Single and paired edits to a nanobody designed against a bacterial DUF4325 domain-containing protein

The starting design was a 122-residue nanobody (VHH): EVQVVESGGGLVQPGGSLRLSCAASGFTFTFPNNNQGWYRQAPGNQHERVAIIKDGGRTIYPDSVKGRFTISRDNAKNTGYLQMNSLKSEDTAVYYCATAVVEPDGGPAVYWGQGTQVTVSS

Its target was a bacterial DUF4325 domain-containing protein, or possibly one domain of it: MRYNMIYNLAKEFTPTPFGRYISDGPKSAEKFRSILIPLLNECHKKNETLTIDLDDVPIGIGSSFLEETFGGVIREKEFNEHQLSEILIIKSNEDKSYIDEIREYIREAQKVINQ

Predicted complex (target, then binder):
Amino acid sequence: MRYNMIYNLAKEFTPTPFGRYISDGPKSAEKFRSILIPLLNECHKKNETLTIDLDDVPIGIGSSFLEETFGGVIREKEFNEHQLSEILIIKSNEDKSYIDEIREYIREAQKVINQ
Amino acid sequence: EVQVVESGGGLVQPGGSLRLSCAASGFTFTFPNNNQGWYRQAPGNQHERVAIIKDGGRTIYPDSVKGRFTISRDNAKNTGYLQMNSLKSEDTAVYYCATAVVEPDGGPAVYWGQGTQVTVSS
Repeated sequence: MRYNMIYNLAKEFTPTPFGRYISDGPKSAEKFRSILIPLLNECHKKNETLTIDLDDVPIGIGSSFLEETFGGVIREKEFNEHQLSEILIIKSNEDKSYIDEIREYIREAQKVINQ
Repeated sequence: EVQVVESGGGLVQPGGSLRLSCAASGFTFTFPNNNQGWYRQAPGNQHERVAIIKDGGRTIYPDSVKGRFTISRDNAKNTGYLQMNSLKSEDTAVYYCATAVVEPDGGPAVYWGQGTQVTVSS
């Protein structure tokens, strides 16, 4: 059984994520990715999983934020799609559509890297 | 100052329709980069999110309203809409609009309207 680290986006980062890049603001996807990649690396090294909890964002999480966060991990070439599928777990009880949306973004980013 | 104002509530019979509006003003951003949502609260209940429209136009609905409610927006007017069809008595609530606004020095914040009453009664 693998240990699972839980990171709650709304509580530990912000309940109001917005934008793709640092130039869009301090709670952007680029800023969150600077936290996420080290966590993924730690979990990968220890053979653990990482759950990102997406609940409790009052008006939902923007598509640009999600794409730049998770597609951006692929574009940074720190992880590929297969590695993420083994480490990353998305918890979203309020909006299960995020799980499919994020999976789509990871897959599409991987396709672009493969070209 | 940022203002969010709902309108369009009222009394309607079961099976009827209403269209709510959410006008946002007092800011310098454009809607394509901001989410907007609708919540409702009946007496004695917690807030329930009933619709979200995201940047890029994706929408999210809980099962309780899916197929009956449609959220949309007019980015040029900074106005969102909630079309409510096939209304049921359990839809009776105060409906609140929420929108994200990027403040000049504070980053994104969520602003809520004062609410508009929807009553579905035979």

All structures and changes in binding were computed, and none was measured in the laboratory. Residues are numbered sequentially along each chain, not by an antibody scheme.

The nanobody sat across the target loop running from Val57 to Gly62. Binder Asn35, Tyr39, Arg49 and Lys54 hydrogen-bonded to this loop's backbone, while binder Ile52, Ala100 and Val110 gathered around target Ile59. On one flank, CDR3 met target Thr16 and Phe18. On the other, CDR2 reached the helical target residues Ser63, Ser64, Tyr98 and Glu101.

1. The first mutant combined F29R in CDR1 with K54R in CDR2. Binder Phe29 had no consistent target contact, whereas Lys54 hydrogen-bonded to the backbone of target Ile61, lay against Gly62, Ser63 and Tyr98, and formed a salt bridge with Glu101. The predicted effect of F29R/K54R on binding was favorable, and it replaced the starting design as the running best. Arg29 only grazed target Phe18, while Arg54 kept the contacts with Ile61, Tyr98 and Glu101. Binder Asp55 gained a hydrogen bond to target Ser63, although binder Arg49 and Arg58 lost contacts. Neither edit could be credited alone.

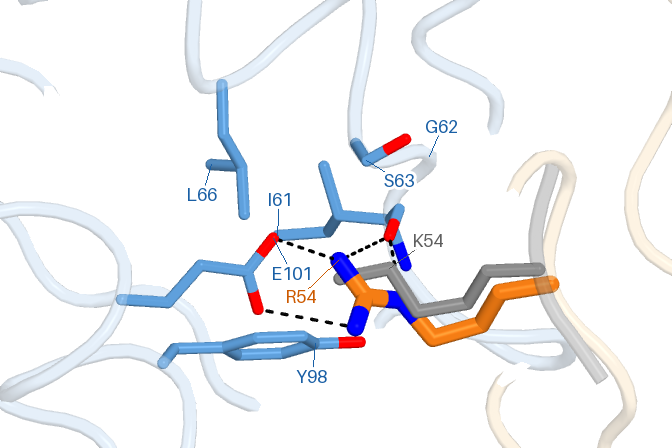
K54R, with the old side chain in gray, the new one in orange, and target residues including Ile61, Tyr98 and Glu101 in blue. These views use one predicted model apiece and draw its polar contacts as dashes; the text follows the consensus of the predictions, so the two can differ.

2. G37M placed a long side chain at a CDR1 glycine that had only brushed target Ile59. With this edit, the nanobody was predicted to bind far less strongly than the running best. No reliable pose emerged, so new contacts could not be assigned. There may have been too little room for methionine.

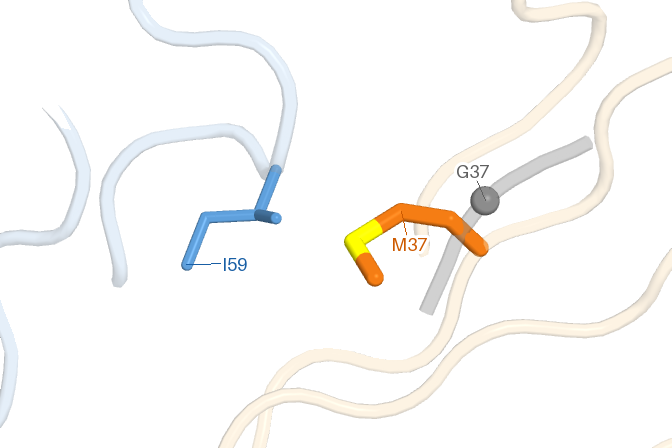
G37M beside target Ile59.

3. G37I put a branched side chain at the same glycine, on the edge of target Ile59. The modelled interaction lost much of its strength against the running best. Again the binder could not be placed with confidence. Together, these mutants suggested that the site could not accommodate bulk, or needed the backbone freedom of glycine.

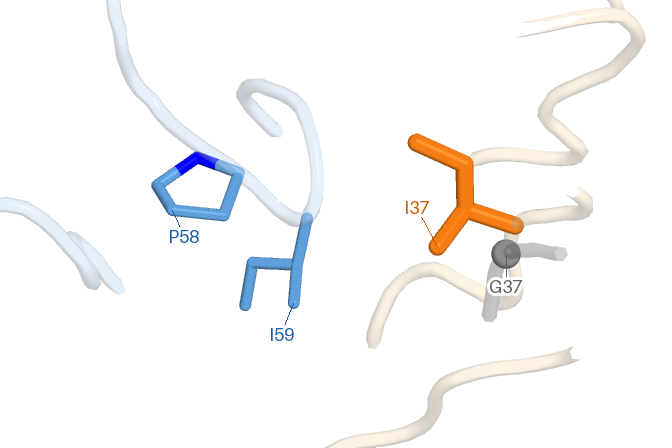
G37I beside target Pro58 and Ile59.

4. N34M replaced a CDR1 asparagine in marginal contact with target Phe18. The mutant was expected to bind about as tightly as the running best and was not kept. Met34 settled against Phe18, but binder Val102 lost its contact with that ring, so one contact may simply have replaced another.

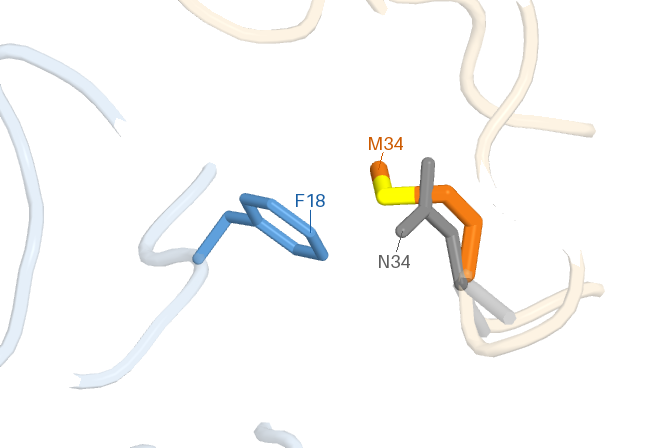
N34M beside target Phe18.

5. D55Y changed a CDR2 aspartate that rested on target Gly62 and Ser63 and hydrogen-bonded to the backbone and side chains of Ser63 and Ser64. The computed verdict was a severely impaired binder, with no dependable pose. A small carboxylate is well suited to accepting hydrogen bonds from amides and hydroxyls at the start of a helix, a role that tyrosine probably could not fill.

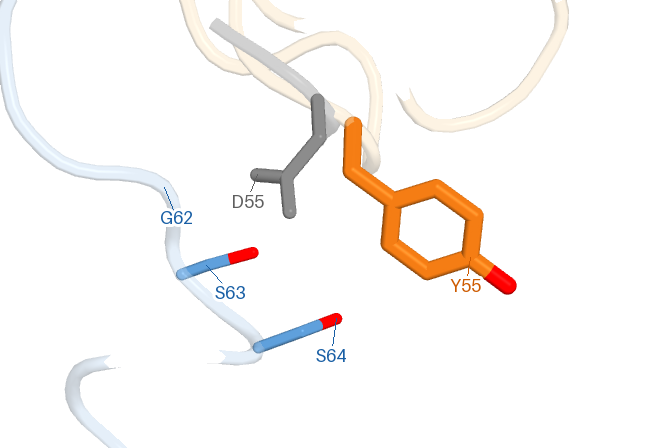
D55Y with target Gly62, Ser63 and Ser64.

6. A100L enlarged a CDR3 alanine that lay against target Ile59. Its predicted effect on binding was favorable, and it joined F29R/K54R in the running best. Leu100 retained the Ile59 contact and also reached target Thr16 and Phe18. It probably filled a largely nonpolar space between the two target loops.

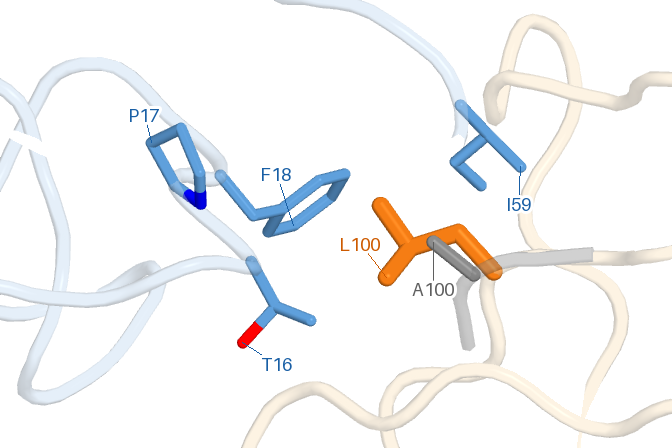
A100L with target Thr16, Pro17, Phe18 and Ile59.

7. I52F introduced an aromatic ring in CDR2, where isoleucine had packed against target Ile59. So edited, the nanobody was predicted to bind much less strongly than the running best. Phe52 touched both Pro58 and Ile59 of the target, and binder Arg49 switched its salt bridge from target Asp95 to Glu94. The ring may have crowded the loop, but the contacts did not clearly explain so large a loss.

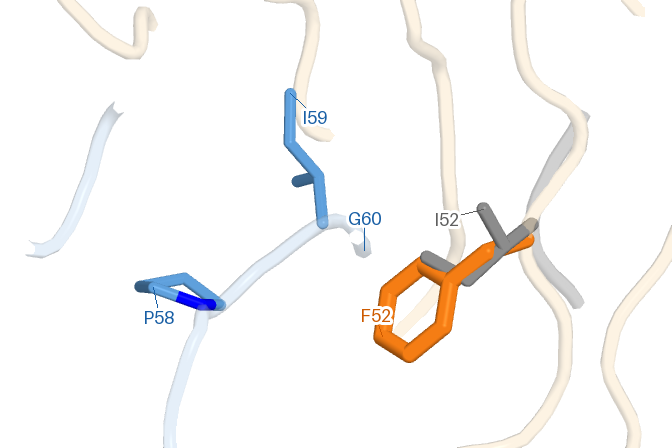
I52F with target Pro58, Ile59 and Gly60.

8. R54Y replaced the CDR2 arginine that bonded to the backbone of target Ile61, leaned on Tyr98 and paired with Glu101. The computed interaction was far weaker than that of the running best. Tyr54 lay against target Gly60, Ile61 and Tyr98 and hydrogen-bonded to Asp95 and Tyr98, but lacked the backbone bond and salt bridge. Binder Asp55 also lost some of its hold on target Gly62 and Ser63, and binder Arg58 replaced Arg49 opposite target Asp95. The position appeared to need a long, positively charged side chain.

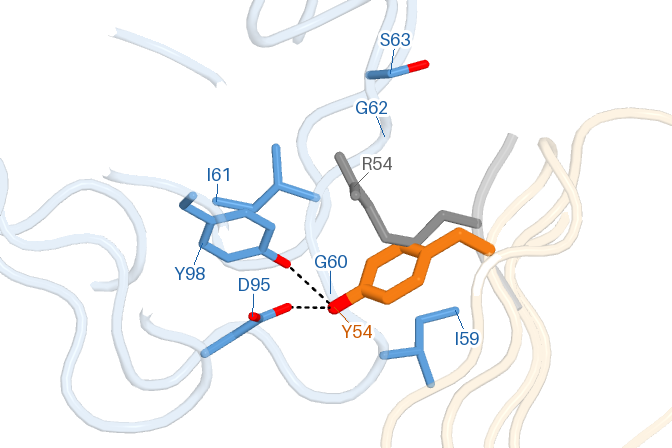
R54Y with target residues including Gly60, Ile61, Asp95 and Tyr98.

9. A98V enlarged a CDR3 alanine that had scarcely reached target Ile59. Predicted binding was about as tight as for the running best, which stayed unchanged. Binder Val98 made fuller contact with Ile59, but further packing on this already surrounded side chain apparently added little.

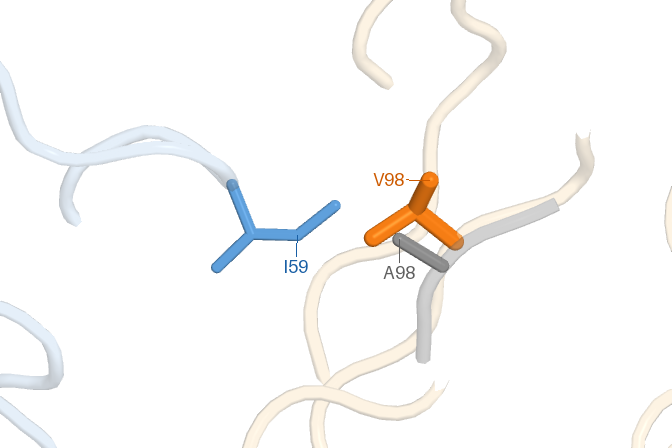
A98V beside target Ile59.

10. I60Y altered a CDR2 isoleucine that rested on target Asp95 and Tyr98. The prediction was an improved binder, and the edit was carried into the running best. Tyr60 stayed against Asp95, left Tyr98 and hydrogen-bonded to the backbone of target Glu94. Binder Arg49 regained a bond to the backbone of target Val57 and moved its salt bridge from Asp95 to Glu94, while binder Asp55 lost its bond to the target Ser63 side chain. A hydroxyl-bearing ring plausibly suited this polar loop better than a purely hydrocarbon side chain.

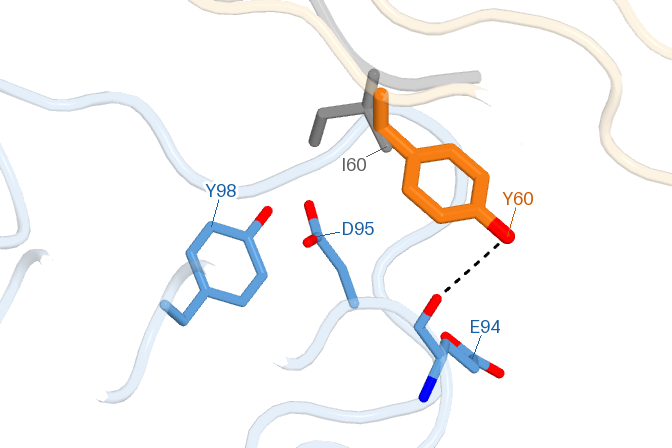
I60Y with target Glu94, Asp95 and Tyr98.

11. P108S replaced a CDR3 proline that sat against target Thr16 and Phe18 and bonded to Thr16 through its own backbone. The modelled effect on binding was unfavorable relative to the running best. Ser108 kept that bond and added others to Thr16, but lost the packing. The polar contacts apparently did not make up for the fit or rigidity of the proline ring.

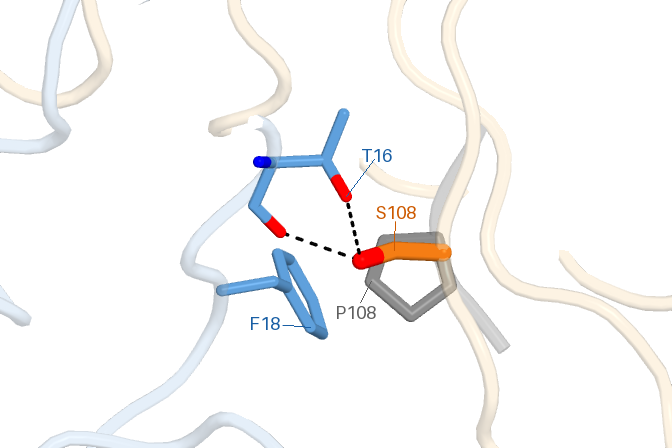
P108S with target Thr16 and Phe18.

12. N35F changed a CDR1 asparagine that touched target Ile59 and hydrogen-bonded to the backbone of Ile59 and Gly60. With this edit, the nanobody was expected to bind less strongly than the running best. Phe35 lay against target Ile59 and Gly62, and binder Asp55 rearranged its bonding to target Ser63. The likely cost was that phenylalanine offered the loop backbone no hydrogen-bonding partner.

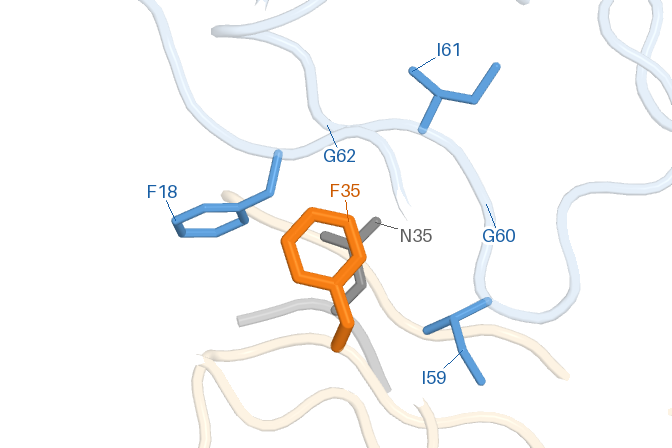
N35F with target residues including Ile59, Gly60 and Gly62.

13. V110I lengthened a CDR3 valine in contact with target Ile59. The modelled interaction roughly kept the strength of the running best, and valine was retained. Ile110 reached target Thr16 and Pro58 as well as Ile59, which suggested room for a larger residue but little benefit from it.

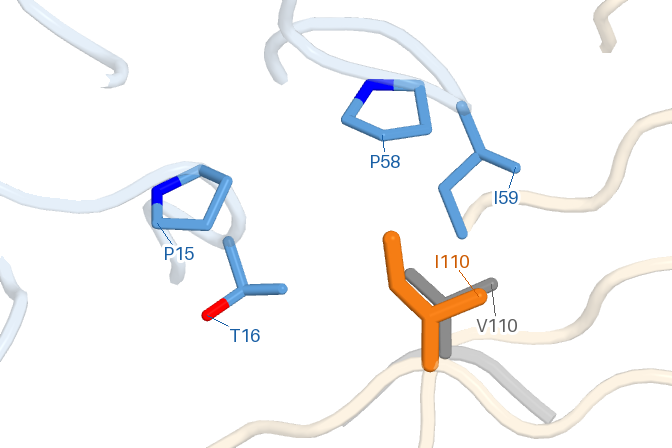
V110I with target Pro15, Thr16, Pro58 and Ile59.

14. Q36I replaced a CDR1 glutamine that made no persistent target contact. The mutant was predicted to bind much like the running best and was not adopted. Ile36 also stayed clear of the target, which probably explained the result, although binder Ile52 picked up a contact with target Gly60.

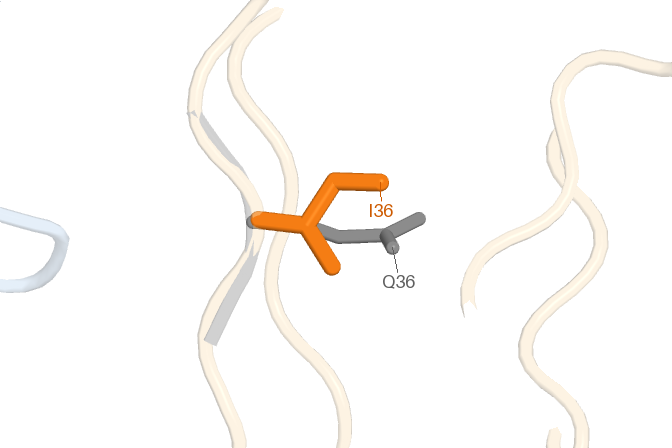
Q36I, with no target residue near enough to be drawn.

15. P108Q put glutamine in place of the CDR3 proline lying against target Thr16 and Phe18. The computed verdict was an impaired binder compared with the running best. Gln108 preserved the backbone bond to Thr16 and the contact with Phe18, but no longer packed against Thr16. As with serine, loss of the compact, rigid ring was a plausible cause.

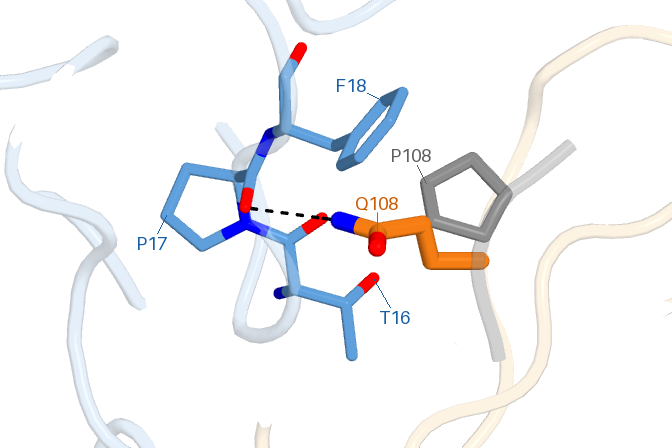
P108Q with target Thr16, Pro17 and Phe18.

16. V101G removed a CDR3 side chain that had no regular contact with the target. The predicted effect on binding was essentially null, and the running best stood. Gly101 likewise did not engage the target. Binder Pro108 and Val110 gained contacts with target Lys27 and Pro58, respectively, perhaps through a small adjustment of CDR3.

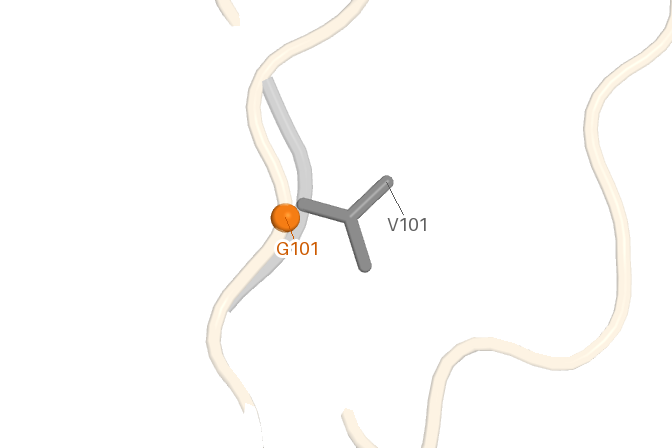
V101G, with no target residue near enough to be drawn.

17. N35L/P108L replaced both the asparagine bonded to the backbone of target Ile59 and Gly60 and the proline resting on target Thr16 and Phe18. With these edits, the nanobody was predicted to bind far less strongly than the running best. The leucines preserved the packing, but the hydrogen bonds at both positions disappeared, while binder Asp55 gained one to target Ser63. The lost bonds may have mattered, although the effect could not be divided between the edits.

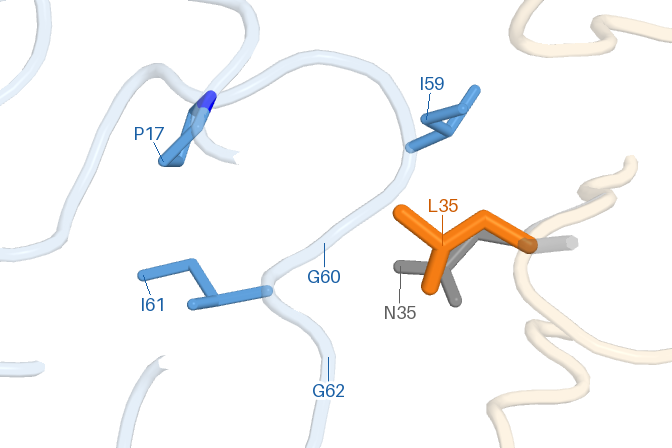
N35L with target residues including Ile59, Gly60 and Ile61.

The best design overall was F29R/K54R/I60Y/A100L, which had a confidently modelled interface and was predicted to bind far better than the starting design. Its sequence was: EVQVVESGGGLVQPGGSLRLSCAASGFTRTFPNNNQGWYRQAPGNQHERVAIIRDGGRTYYPDSVKGRFTISRDNAKNTGYLQMNSLKSEDTAVYYCATLVVEPDGGPAVYWGQGTQVTVSS

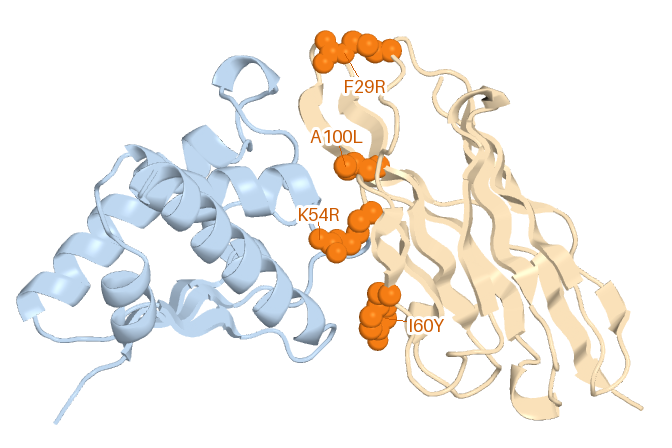
The final complex, with the target in pale blue, the binder in pale orange and side chains that differ from the start as orange spheres.

Taken together, the predictions favored a binder that surrounded target Ile59 with aliphatic side chains while hydrogen-bonding to the neighboring backbone. Binder Ile52, Leu100 and Val110 supplied the packing, and Asn35, Tyr39, Arg49 and Arg54 the bonds, although Tyr39 and Arg49 were never varied. Target Thr16 and Phe18 were best served by leucine at binder position 100 and proline at 108. In CDR2, the predictions favored a long cation at 54 facing target Glu101, aspartate at 55 against Ser63 and Ser64, and tyrosine at 60 reaching the Glu94 backbone.

The predictions disfavored bulk at binder position 37, aromatic rings at 35, 52, 54 and 55, and replacement of Pro108. Extra packing at binder positions 34, 98 and 110 brought no clear computed gain, so added nonpolar contact was not by itself a reason to keep an edit.